The starting design is an antibody Fv with no settled position on its target, a bacterial HicA family toxin from a type II toxin-antitoxin system. All structures and binding outcomes here are predicted by a computational model, not measured in an experiment.

Target sequence: MLTPTQHTLDKLENLLKSAGYKVRYEKGNFKTGACLLQSSRMIVVNKFSNLESKVQAIAELIRQLEIDNEQLDDKQLAFLQQIRKTELQL

Starting heavy and light chains: VH: QVQLVQSGAEVKKPGASVKVSCKASGYNFTRSYIHWVRQAPGQGLEWMGWINPYDGSTNYAQKVQGRVTMTADTSTSTAYMDLRSLRSDDTAVYYCARIRTFRSETVWGQGTTVTVSS VL: DIVMTQTPLSLSVTPGQPASISCKSSQSLDEIIGPLGLYWYLQKPGQPPQLLIYEGSKRASGVPDRFSGSGSGTDFTLKISRVEAEDVGIYYCMQIVKQTATFGQGTKVEIK

Co-folded model of the target and the binder:
Amino acid sequence: MLTPTQHTLDKLENLLKSAGYKVRYEKGNFKTGACLLQSSRMIVVNKFSNLESKVQAIAELIRQLEIDNEQLDDKQLAFLQQIRKTELQL
Amino acid sequence: QVQLVQSGAEVKKPGASVKVSCKASGYNFTRSYIHWVRQAPGQGLEWMGWINPYDGSTNYAQKVQGRVTMTADTSTSTAYMDLRSLRSDDTAVYYCARIRTFRSETVWGQGTTVTVSS
Amino acid sequence: DIVMTQTPLSLSVTPGQPASISCKSSQSLDEIIGPLGLYWYLQKPGQPPQLLIYEGSKRASGVPDRFSGSGSGTDFTLKISRVEAEDVGIYYCMQIVKQTATFGQGTKVEIK
């Protein structure tokens, strides 16, 4: 389980950026979460979501995405494995 | 240049095992999955599975589940596919491949012919 | 597992004429998060497969613009606008979803 801190959110965002995705925070009345705008590889996060919701939504999106490991450094690879750990419990 | 170089041809009897090697060069071996694909004579391509050299995790096709073991040796940048309990219908050319999901860069090994005959 | 079905399995084409190969998946690929995991390969006689198209429609480096891929959902198409002698071989579609890959049966393309 990921600790919902700003540090954790920064690590999640940086992992996505290294994997070739753009991350934007937008104001709006949409469900807490992140979505992929396929042609632009854009991930949109609800700016008004609390920190826990942002962390949870981005982590869940990362679990579903195909990530090119060659774009990640060693710390990011280890973090990716931590994120995916909850998948294995299902 | 990215290269995958495979071990030489093998002739085996039914019930034996074969271990095919795939030596990688020109990229960071731990950062890309290695897929194994085989092709029986006159037949199409059949995906067998992949190994992630970073953590040794694997995913095998159902048809070979239980008979295949894929491993990777990061010190030599070499992937291995070990197929046990060989049958005549395992006669095929076996390929290793580096397939990148988001990129056009794919590289295939030259193939290893495995012949299983009595 | 997702089954990929190609039609036709064999195609004889007069040089300079177009060719079209269909690939159908047993499940929609549109519902998968991330880039479309659909690929087209050409295997020339005596060679390993070579990538033509990735992400359904993107040409791999060095692939002539006479090759194009299209489609969505369950229906995908590879088109060759003008078939040349060097295009002879067996064409495969392949999908990768959640790290599991499957190939179509292959389409043999020959020159009349």

Residues are numbered sequentially along each chain, without an antibody numbering scheme. Each variant is made from, and compared with, the parent sequence, meaning the best design so far.

The first variant changes heavy arginine 31 to tyrosine, aspartate 55 to asparagine and arginine 103 to histidine, and it ranks worse. Each of the three heavy binding loops loses a charged side chain, but neither design docks reliably, so no contact explains the result.

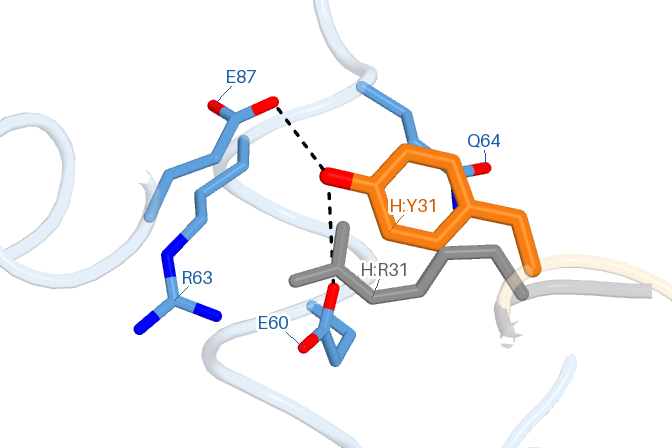
Heavy arginine 31 to tyrosine, with the old binder laid onto the new pose: old side chain gray, new one orange, and target Glu60, Arg63, Gln64 and Glu87 blue. Only one of the repeated predictions is pictured each time, with dashes for its possible hydrogen bonds; some don't hold up in repeat predictions, and the text doesn't count them.

Mutating light glycine 34 to tyrosine makes predicted binding weaker. A bulky ring replaces a flexible residue in CDR-L1 and might restrict the loop, although the pose remains too uncertain to tell.

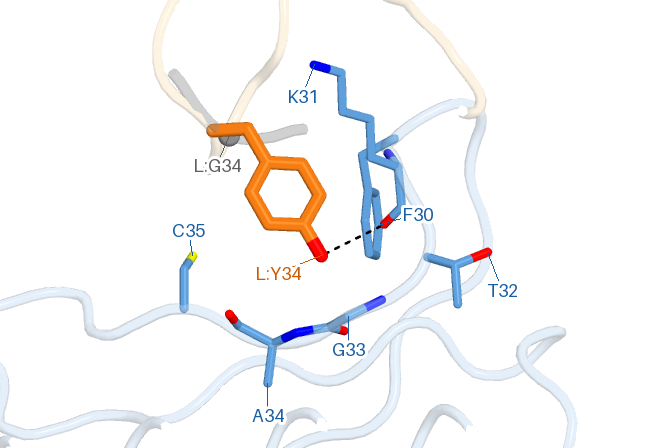
Light glycine 34 to tyrosine near target Phe30 through Cys35, with the old binder laid onto the new pose.

With heavy arginine 31 to tyrosine, heavy arginine 100 to threonine and light isoleucine 33 to asparagine, the design ranks worse. Two positive charges and a hydrophobic side chain go at once, and there is still no dependable pose to show which matters.

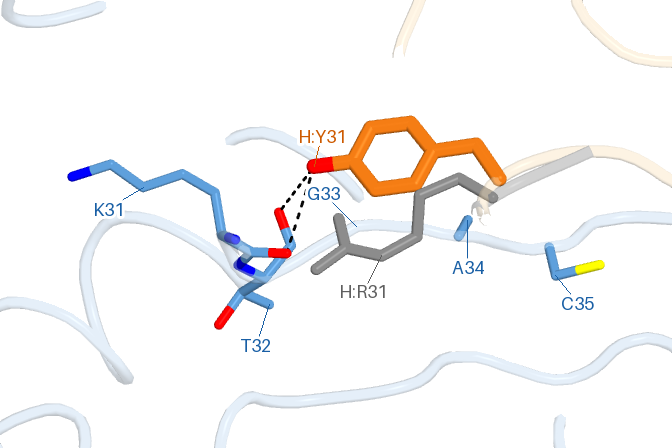
Heavy arginine 31 to tyrosine near target Lys31 through Cys35, with the old binder laid onto the new pose.

Changing heavy arginine 31 to lysine, phenylalanine 102 to glycine and arginine 103 to threonine weakens predicted binding. CDR-H1 keeps its charge while CDR-H3 loses two large side chains. The antibody's placement stays unresolved, as does the cause.

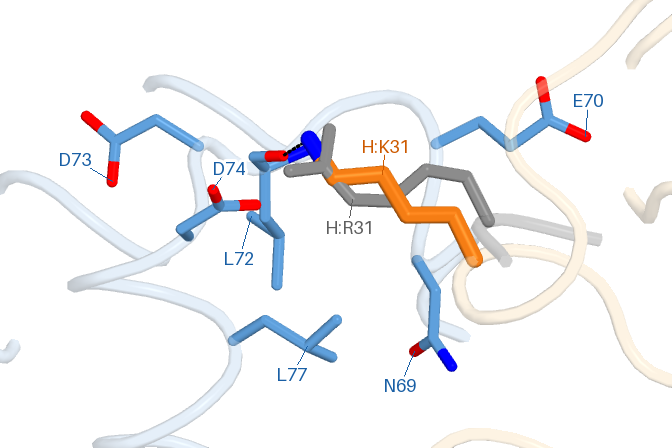
Heavy arginine 31 to lysine beside target Glu70, Leu72, Asp74 and Leu77.

A variant combining heavy asparagine 28 to serine, light isoleucine 33 to serine and light glycine 34 to tyrosine ranks about the same. The serines may offset the cost that light Tyr34 carries alone, but no reliable contacts are available to check this. The starting design remains the parent sequence.

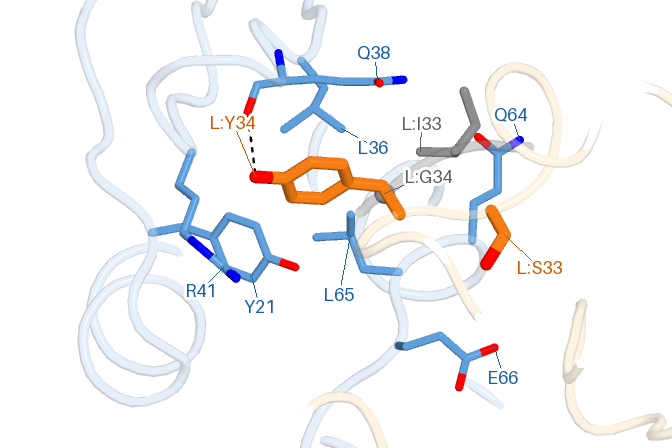
Light glycine 34 to tyrosine and isoleucine 33 to serine near target Tyr21, Leu36, Arg41 and Glu66.

Heavy threonine 101 to proline ranks better and is carried forward. The antibody now takes a well-defined pose, with Pro101 in CDR-H3 resting against target Glu66 and Asp68. Proline's ring restricts backbone rotation, so it plausibly holds the loop in a shape that fits this acidic stretch. As the only mutation, it earns the credit.

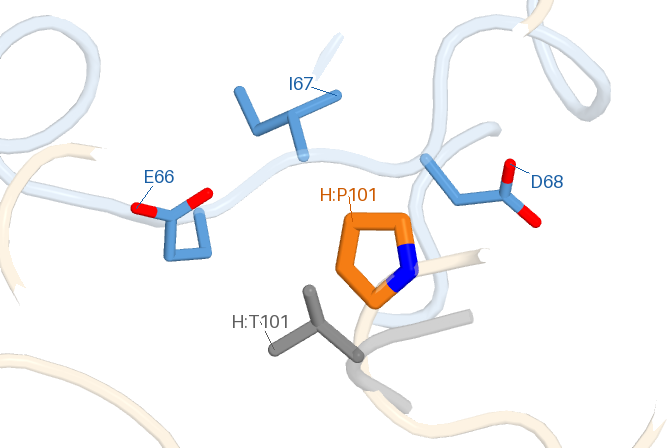
Heavy threonine 101 to proline beside target Glu66, Ile67 and Asp68.

After heavy arginine 31 to phenylalanine, light proline 35 to tryptophan and light glutamine 99 to tyrosine, predicted binding is far weaker. In the parent sequence, heavy Arg31 forms a salt bridge with target Asp74 and a hydrogen bond to the Leu72 backbone, neither of which a phenylalanine side chain can supply. Light Pro35 lies against target Tyr21 and Arg41, and the light Gln99 backbone bonds to target Glu66. The defined pose disappears, and any of the three aromatic replacements could contribute.

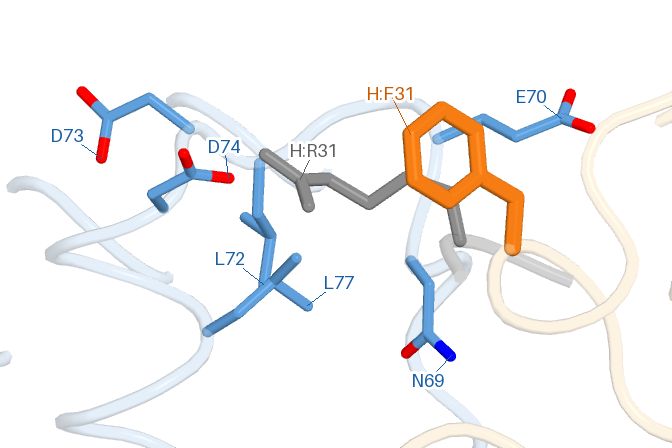
Heavy arginine 31 to phenylalanine beside target Glu70, Leu72, Asp74 and Leu77.

The next variant takes heavy arginine 31 to tyrosine, arginine 100 to glycine and phenylalanine 102 to tyrosine, and ranks far worse. Arg100 normally pairs with target Asp68 and Glu70, Arg31 pairs with Asp74, and Phe102 leans on Glu66. Removing both positive charges that face this acidic surface is a likely reason that the antibody no longer docks convincingly.

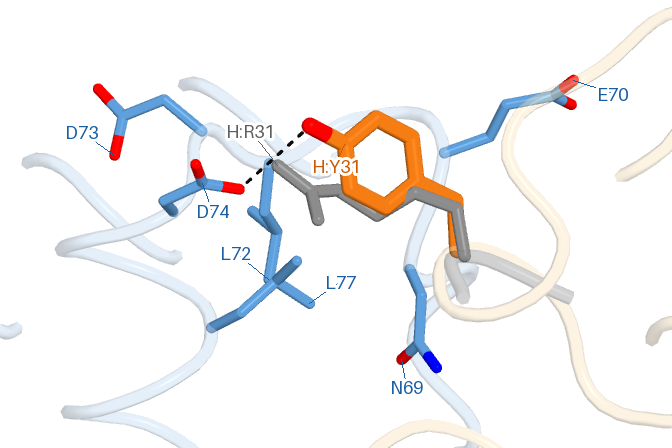
Heavy arginine 31 to tyrosine beside target Asn69, Glu70, Asp74 and Leu77.

With heavy threonine 30 to arginine, tyrosine 54 to phenylalanine and phenylalanine 102 to histidine, the modelled interface improves, and all three enter the parent sequence. Thr30 has no consistent partner, whereas the longer, charged Arg30 reaches target Asp74. Phe54 in CDR-H2 keeps its ring on target Leu77 and trades Gln81 for Ala78, a nonpolar neighbour suited to a ring without a hydroxyl. His102 stays against target Glu66. Elsewhere, heavy Arg31 gains contact with target Asp73, and light Ile33 leaves target Leu36. The new salt bridge is an attractive explanation, though it is not tested alone.

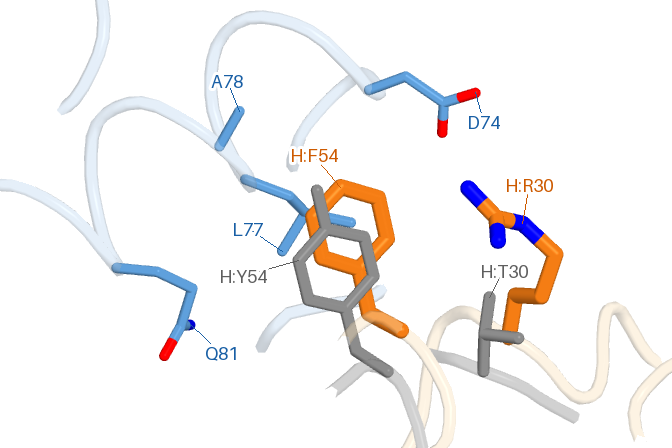
Heavy tyrosine 54 to phenylalanine and threonine 30 to arginine beside target Asp74, Leu77, Ala78 and Gln81.

Heavy tyrosine 33 to glutamate leaves predicted binding essentially unchanged and is not kept. This CDR-H1 position exchanges a hydrogen bond to target Arg84 for one to Asn69, while light Gln99 gains a bond to the target Leu65 backbone. The rearranged polar contacts appear to be worth about as much as the old ones.

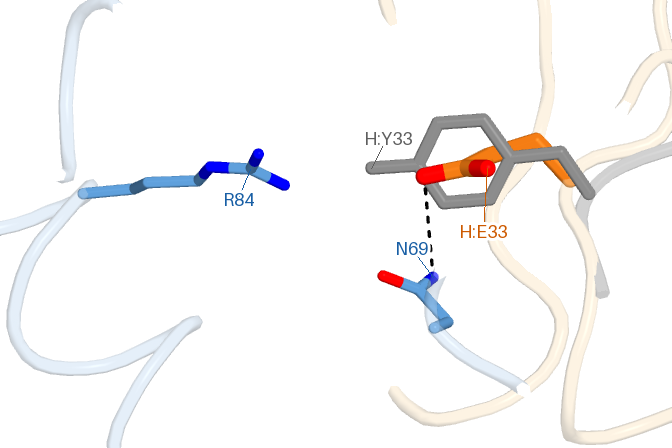
Heavy tyrosine 33 to glutamate with target Asn69 and Arg84.

Mutating light lysine 98 to arginine gives a similar ranking, so the parent sequence stands. Both residues bond to target Glu66 through their own backbone in CDR-L3, which may explain why exchanging one positive side chain for another matters little here.

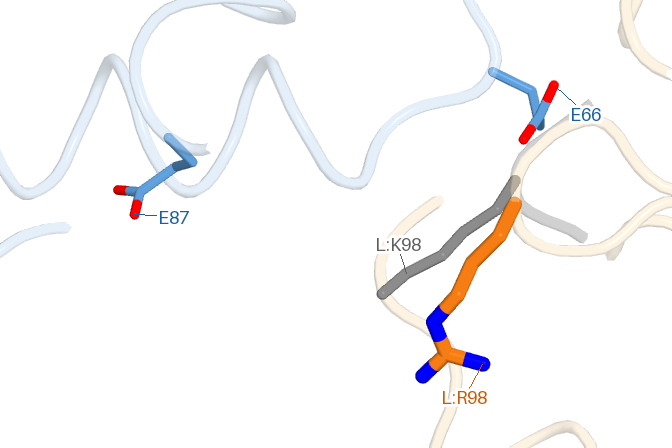
Light lysine 98 to arginine with target Glu66 and Glu87.

When heavy phenylalanine 54 to tyrosine and heavy proline 101 to threonine accompany light glutamate 31 to proline, the modelled interface deteriorates sharply. The pose becomes uncertain, taking with it the packing of Phe54 on target Leu77 and Ala78 and of Pro101 on Glu66 and Asp68. An earlier parent sequence docks with Tyr54, so suspicion falls more on losing Pro101. Light Glu31 has no regular target contact, but proline there could also distort CDR-L1.

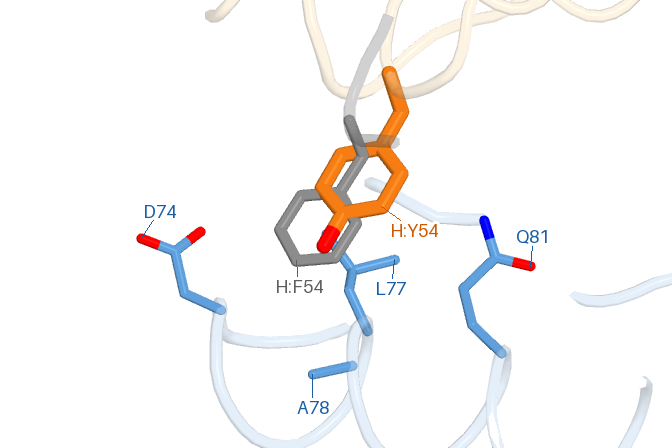
Heavy phenylalanine 54 to tyrosine beside target Asp74, Leu77, Ala78 and Gln81.

Together, heavy arginine 31 to lysine, light valine 97 to leucine and light lysine 98 to arginine rank level with the parent sequence and are not adopted. Heavy Lys31 preserves contacts with target Glu70, Leu72 and Leu77 but gives up Asp73 and the Asp74 salt bridge, suggesting that this bridge is dispensable when heavy Arg30 offers another. Light Leu97, like the valine, only grazes target Glu66, and light Arg98 brushes it without the former backbone bond.

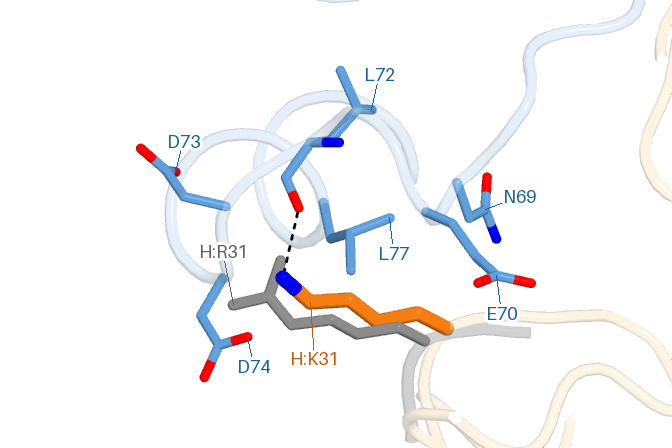
Heavy arginine 31 to lysine beside target Glu70, Leu72, Asp73, Asp74 and Leu77.

Combining heavy arginine 31 to lysine, light proline 35 to valine and light lysine 98 to arginine makes predicted binding far stronger, and this variant becomes the parent sequence. Light Arg98 leaves target Glu66 for the neighbouring helix, forming a salt bridge with Glu60 and both packing and a backbone hydrogen bond with Gln64. Light Val35 just skims target Leu36, giving up the proline's contacts with Tyr21 and Arg41. Heavy His102 now engages both of those residues and bonds to the Glu66 backbone. Heavy Lys31 holds target Glu70, Leu72 and Leu77, although heavy Ser32 loses its packing on Glu70 and light Gln99 its bond to Glu66.

The preceding variant also has heavy Lys31 and light Arg98, so the difference lies in gaining light Val35, retaining light Val97, or both. One reading is that replacing the proline makes room for His102 and lets the light chain settle differently.

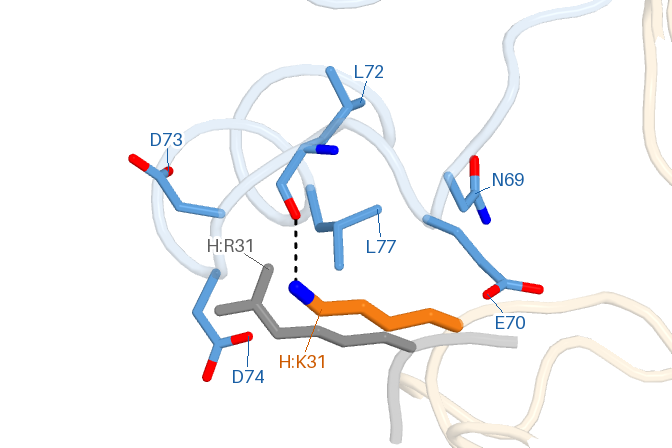
Heavy arginine 31 to lysine beside target Asn69, Glu70, Leu72, Asp74 and Leu77.

A variant with light isoleucine 32 to tryptophan, leucine 36 to phenylalanine and arginine 98 to asparagine ranks far worse. Trp32 keeps the isoleucine's contacts with target Ala34 and Cys35 and spreads onto Tyr21, Arg41 and Leu65. However, Phe36 loses the leucine's hold on target Leu36 and Arg41, neutral Asn98 gives up the Glu60 salt bridge, and heavy His102 loses its hydrogen bonds. A larger side chain can touch more of the target while, perhaps, displacing better interactions.

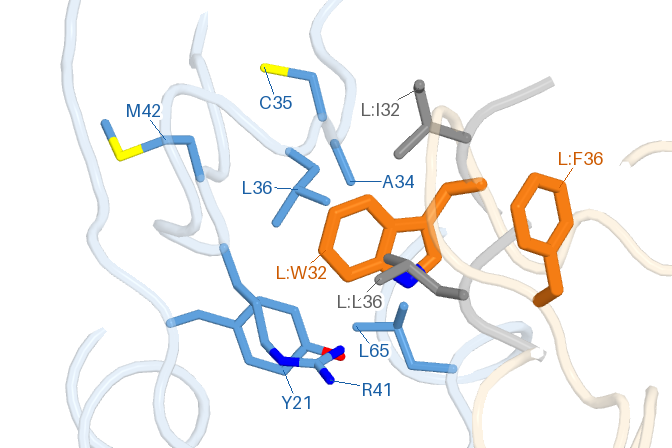
Light isoleucine 32 to tryptophan and leucine 36 to phenylalanine near target Tyr21, Ala34, Cys35, Leu36 and Arg41.

Light isoleucine 32 to proline, on its own, leaves predicted binding much weaker. Proline abandons target Ala34 and Cys35 and scarcely reaches Gln64. The losses spread: light Leu36 comes off target Arg41, and the hydrogen bonds from light Tyr39 to Glu66 and heavy His102 to Tyr21 vanish. Ile32 seems to provide both hydrophobic packing and a loop shape that positions its neighbours.

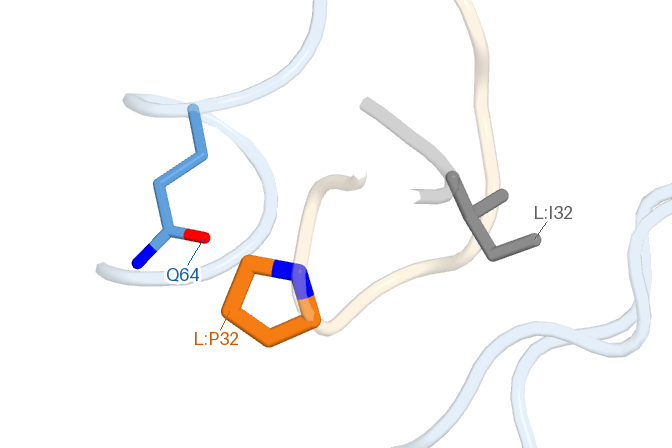
Light isoleucine 32 to proline near target Gln64, with the old binder laid onto the new pose.

With heavy arginine 100 to lysine, light isoleucine 32 to valine and light isoleucine 96 to valine, the modelled interface deteriorates greatly. Lys100 forms salt bridges with target Asp68 and Glu70 but lacks the arginine's packing, and Val96 still meets Glu66. The shorter Val32 loses target Ala34 and Cys35, and light Leu36 again leaves Arg41. That echo of the proline variant points toward position 32, though these conservative mutations may share the blame.

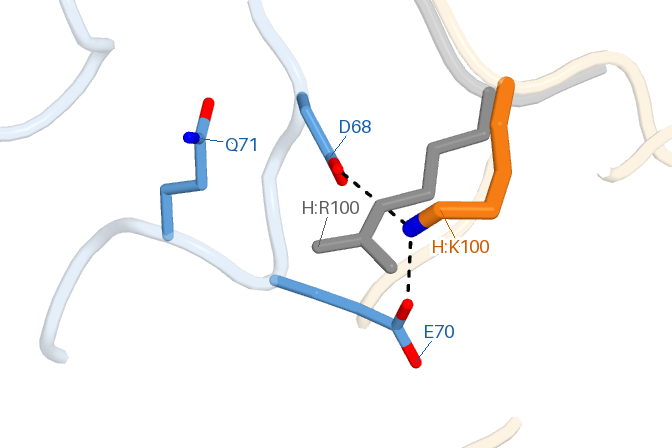
Heavy arginine 100 to lysine beside target Asp68, Glu70 and Gln71.

Changing heavy phenylalanine 54 to lysine, heavy arginine 100 to asparagine and light valine 97 to asparagine produces a far worse ranking. A charge replaces the ring lying on target Asp74 and Leu77, and Asp68 loses a positive partner. Light Val97 has only a glancing contact with target Gln64, so the heavy mutations seem likelier causes, but the variant has no trustworthy pose to confirm it.

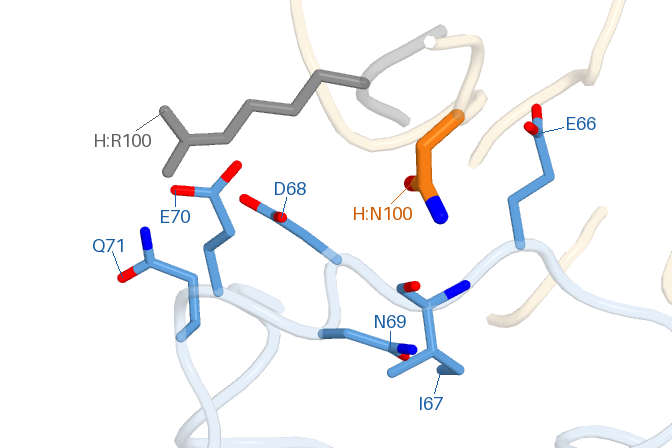
Heavy arginine 100 to asparagine near target Glu66 through Gln71, with the variant laid onto the earlier design's pose.

The best design overall carries heavy Arg30, Lys31, Phe54, Pro101 and His102 with light Val35 and Arg98. It ranks far better than the start and has a confidently modelled interface.

Final heavy and light chains: VH: QVQLVQSGAEVKKPGASVKVSCKASGYNFRKSYIHWVRQAPGQGLEWMGWINPFDGSTNYAQKVQGRVTMTADTSTSTAYMDLRSLRSDDTAVYYCARIRPHRSETVWGQGTTVTVSS VL: DIVMTQTPLSLSVTPGQPASISCKSSQSLDEIIGVLGLYWYLQKPGQPPQLLIYEGSKRASGVPDRFSGSGSGTDFTLKISRVEAEDVGIYYCMQIVRQTATFGQGTKVEIK

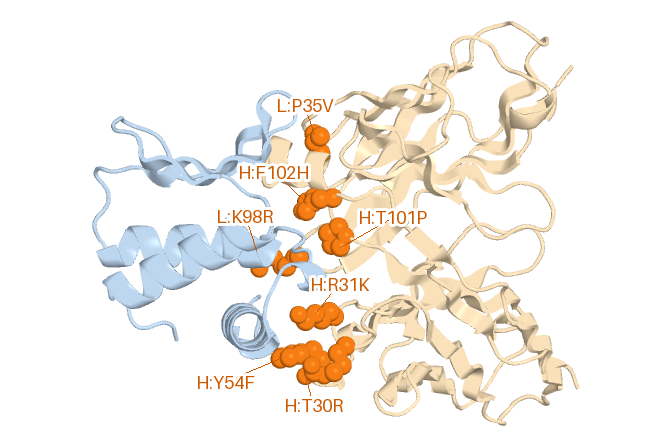
The whole final complex, with the target pale blue, the binder pale orange and side chains that differ from the start as orange spheres.

Against this target, the predictions favor positive side chains facing its acidic residues. Heavy Arg100 and Arg103 pair with target Asp68, heavy Arg98 with Glu70, heavy Arg30 with Asp74, and light Arg98 with Glu60. Heavy position 31 accepts arginine or, with Arg30 beside it, lysine. Target Arg41 takes an acidic partner, light Glu55, though light Lys58 sits nearby with a like charge.

The predictions also favor proline at heavy 101, against target Glu66 through Asp68, and a hydrogen-bonding histidine at heavy 102 near Tyr21. Hydrophobic side chains flank this centre: heavy Phe54 on target Leu77, light Ile32 on Ala34 and Cys35, and light Leu36 on the target's Leu36 and Arg41. Polar residues complete the fit, with light Tyr39 bonding to target Glu66, light Gln99 to Arg84 and heavy Asp55 to Gln81.

The clearest mutation to avoid is proline at light 32. On the less direct evidence of combined mutations, the predictions also discourage resizing that isoleucine, placing aromatic rings at heavy 31, undoing heavy Pro101, and removing the positive charge from heavy 100 or light 98.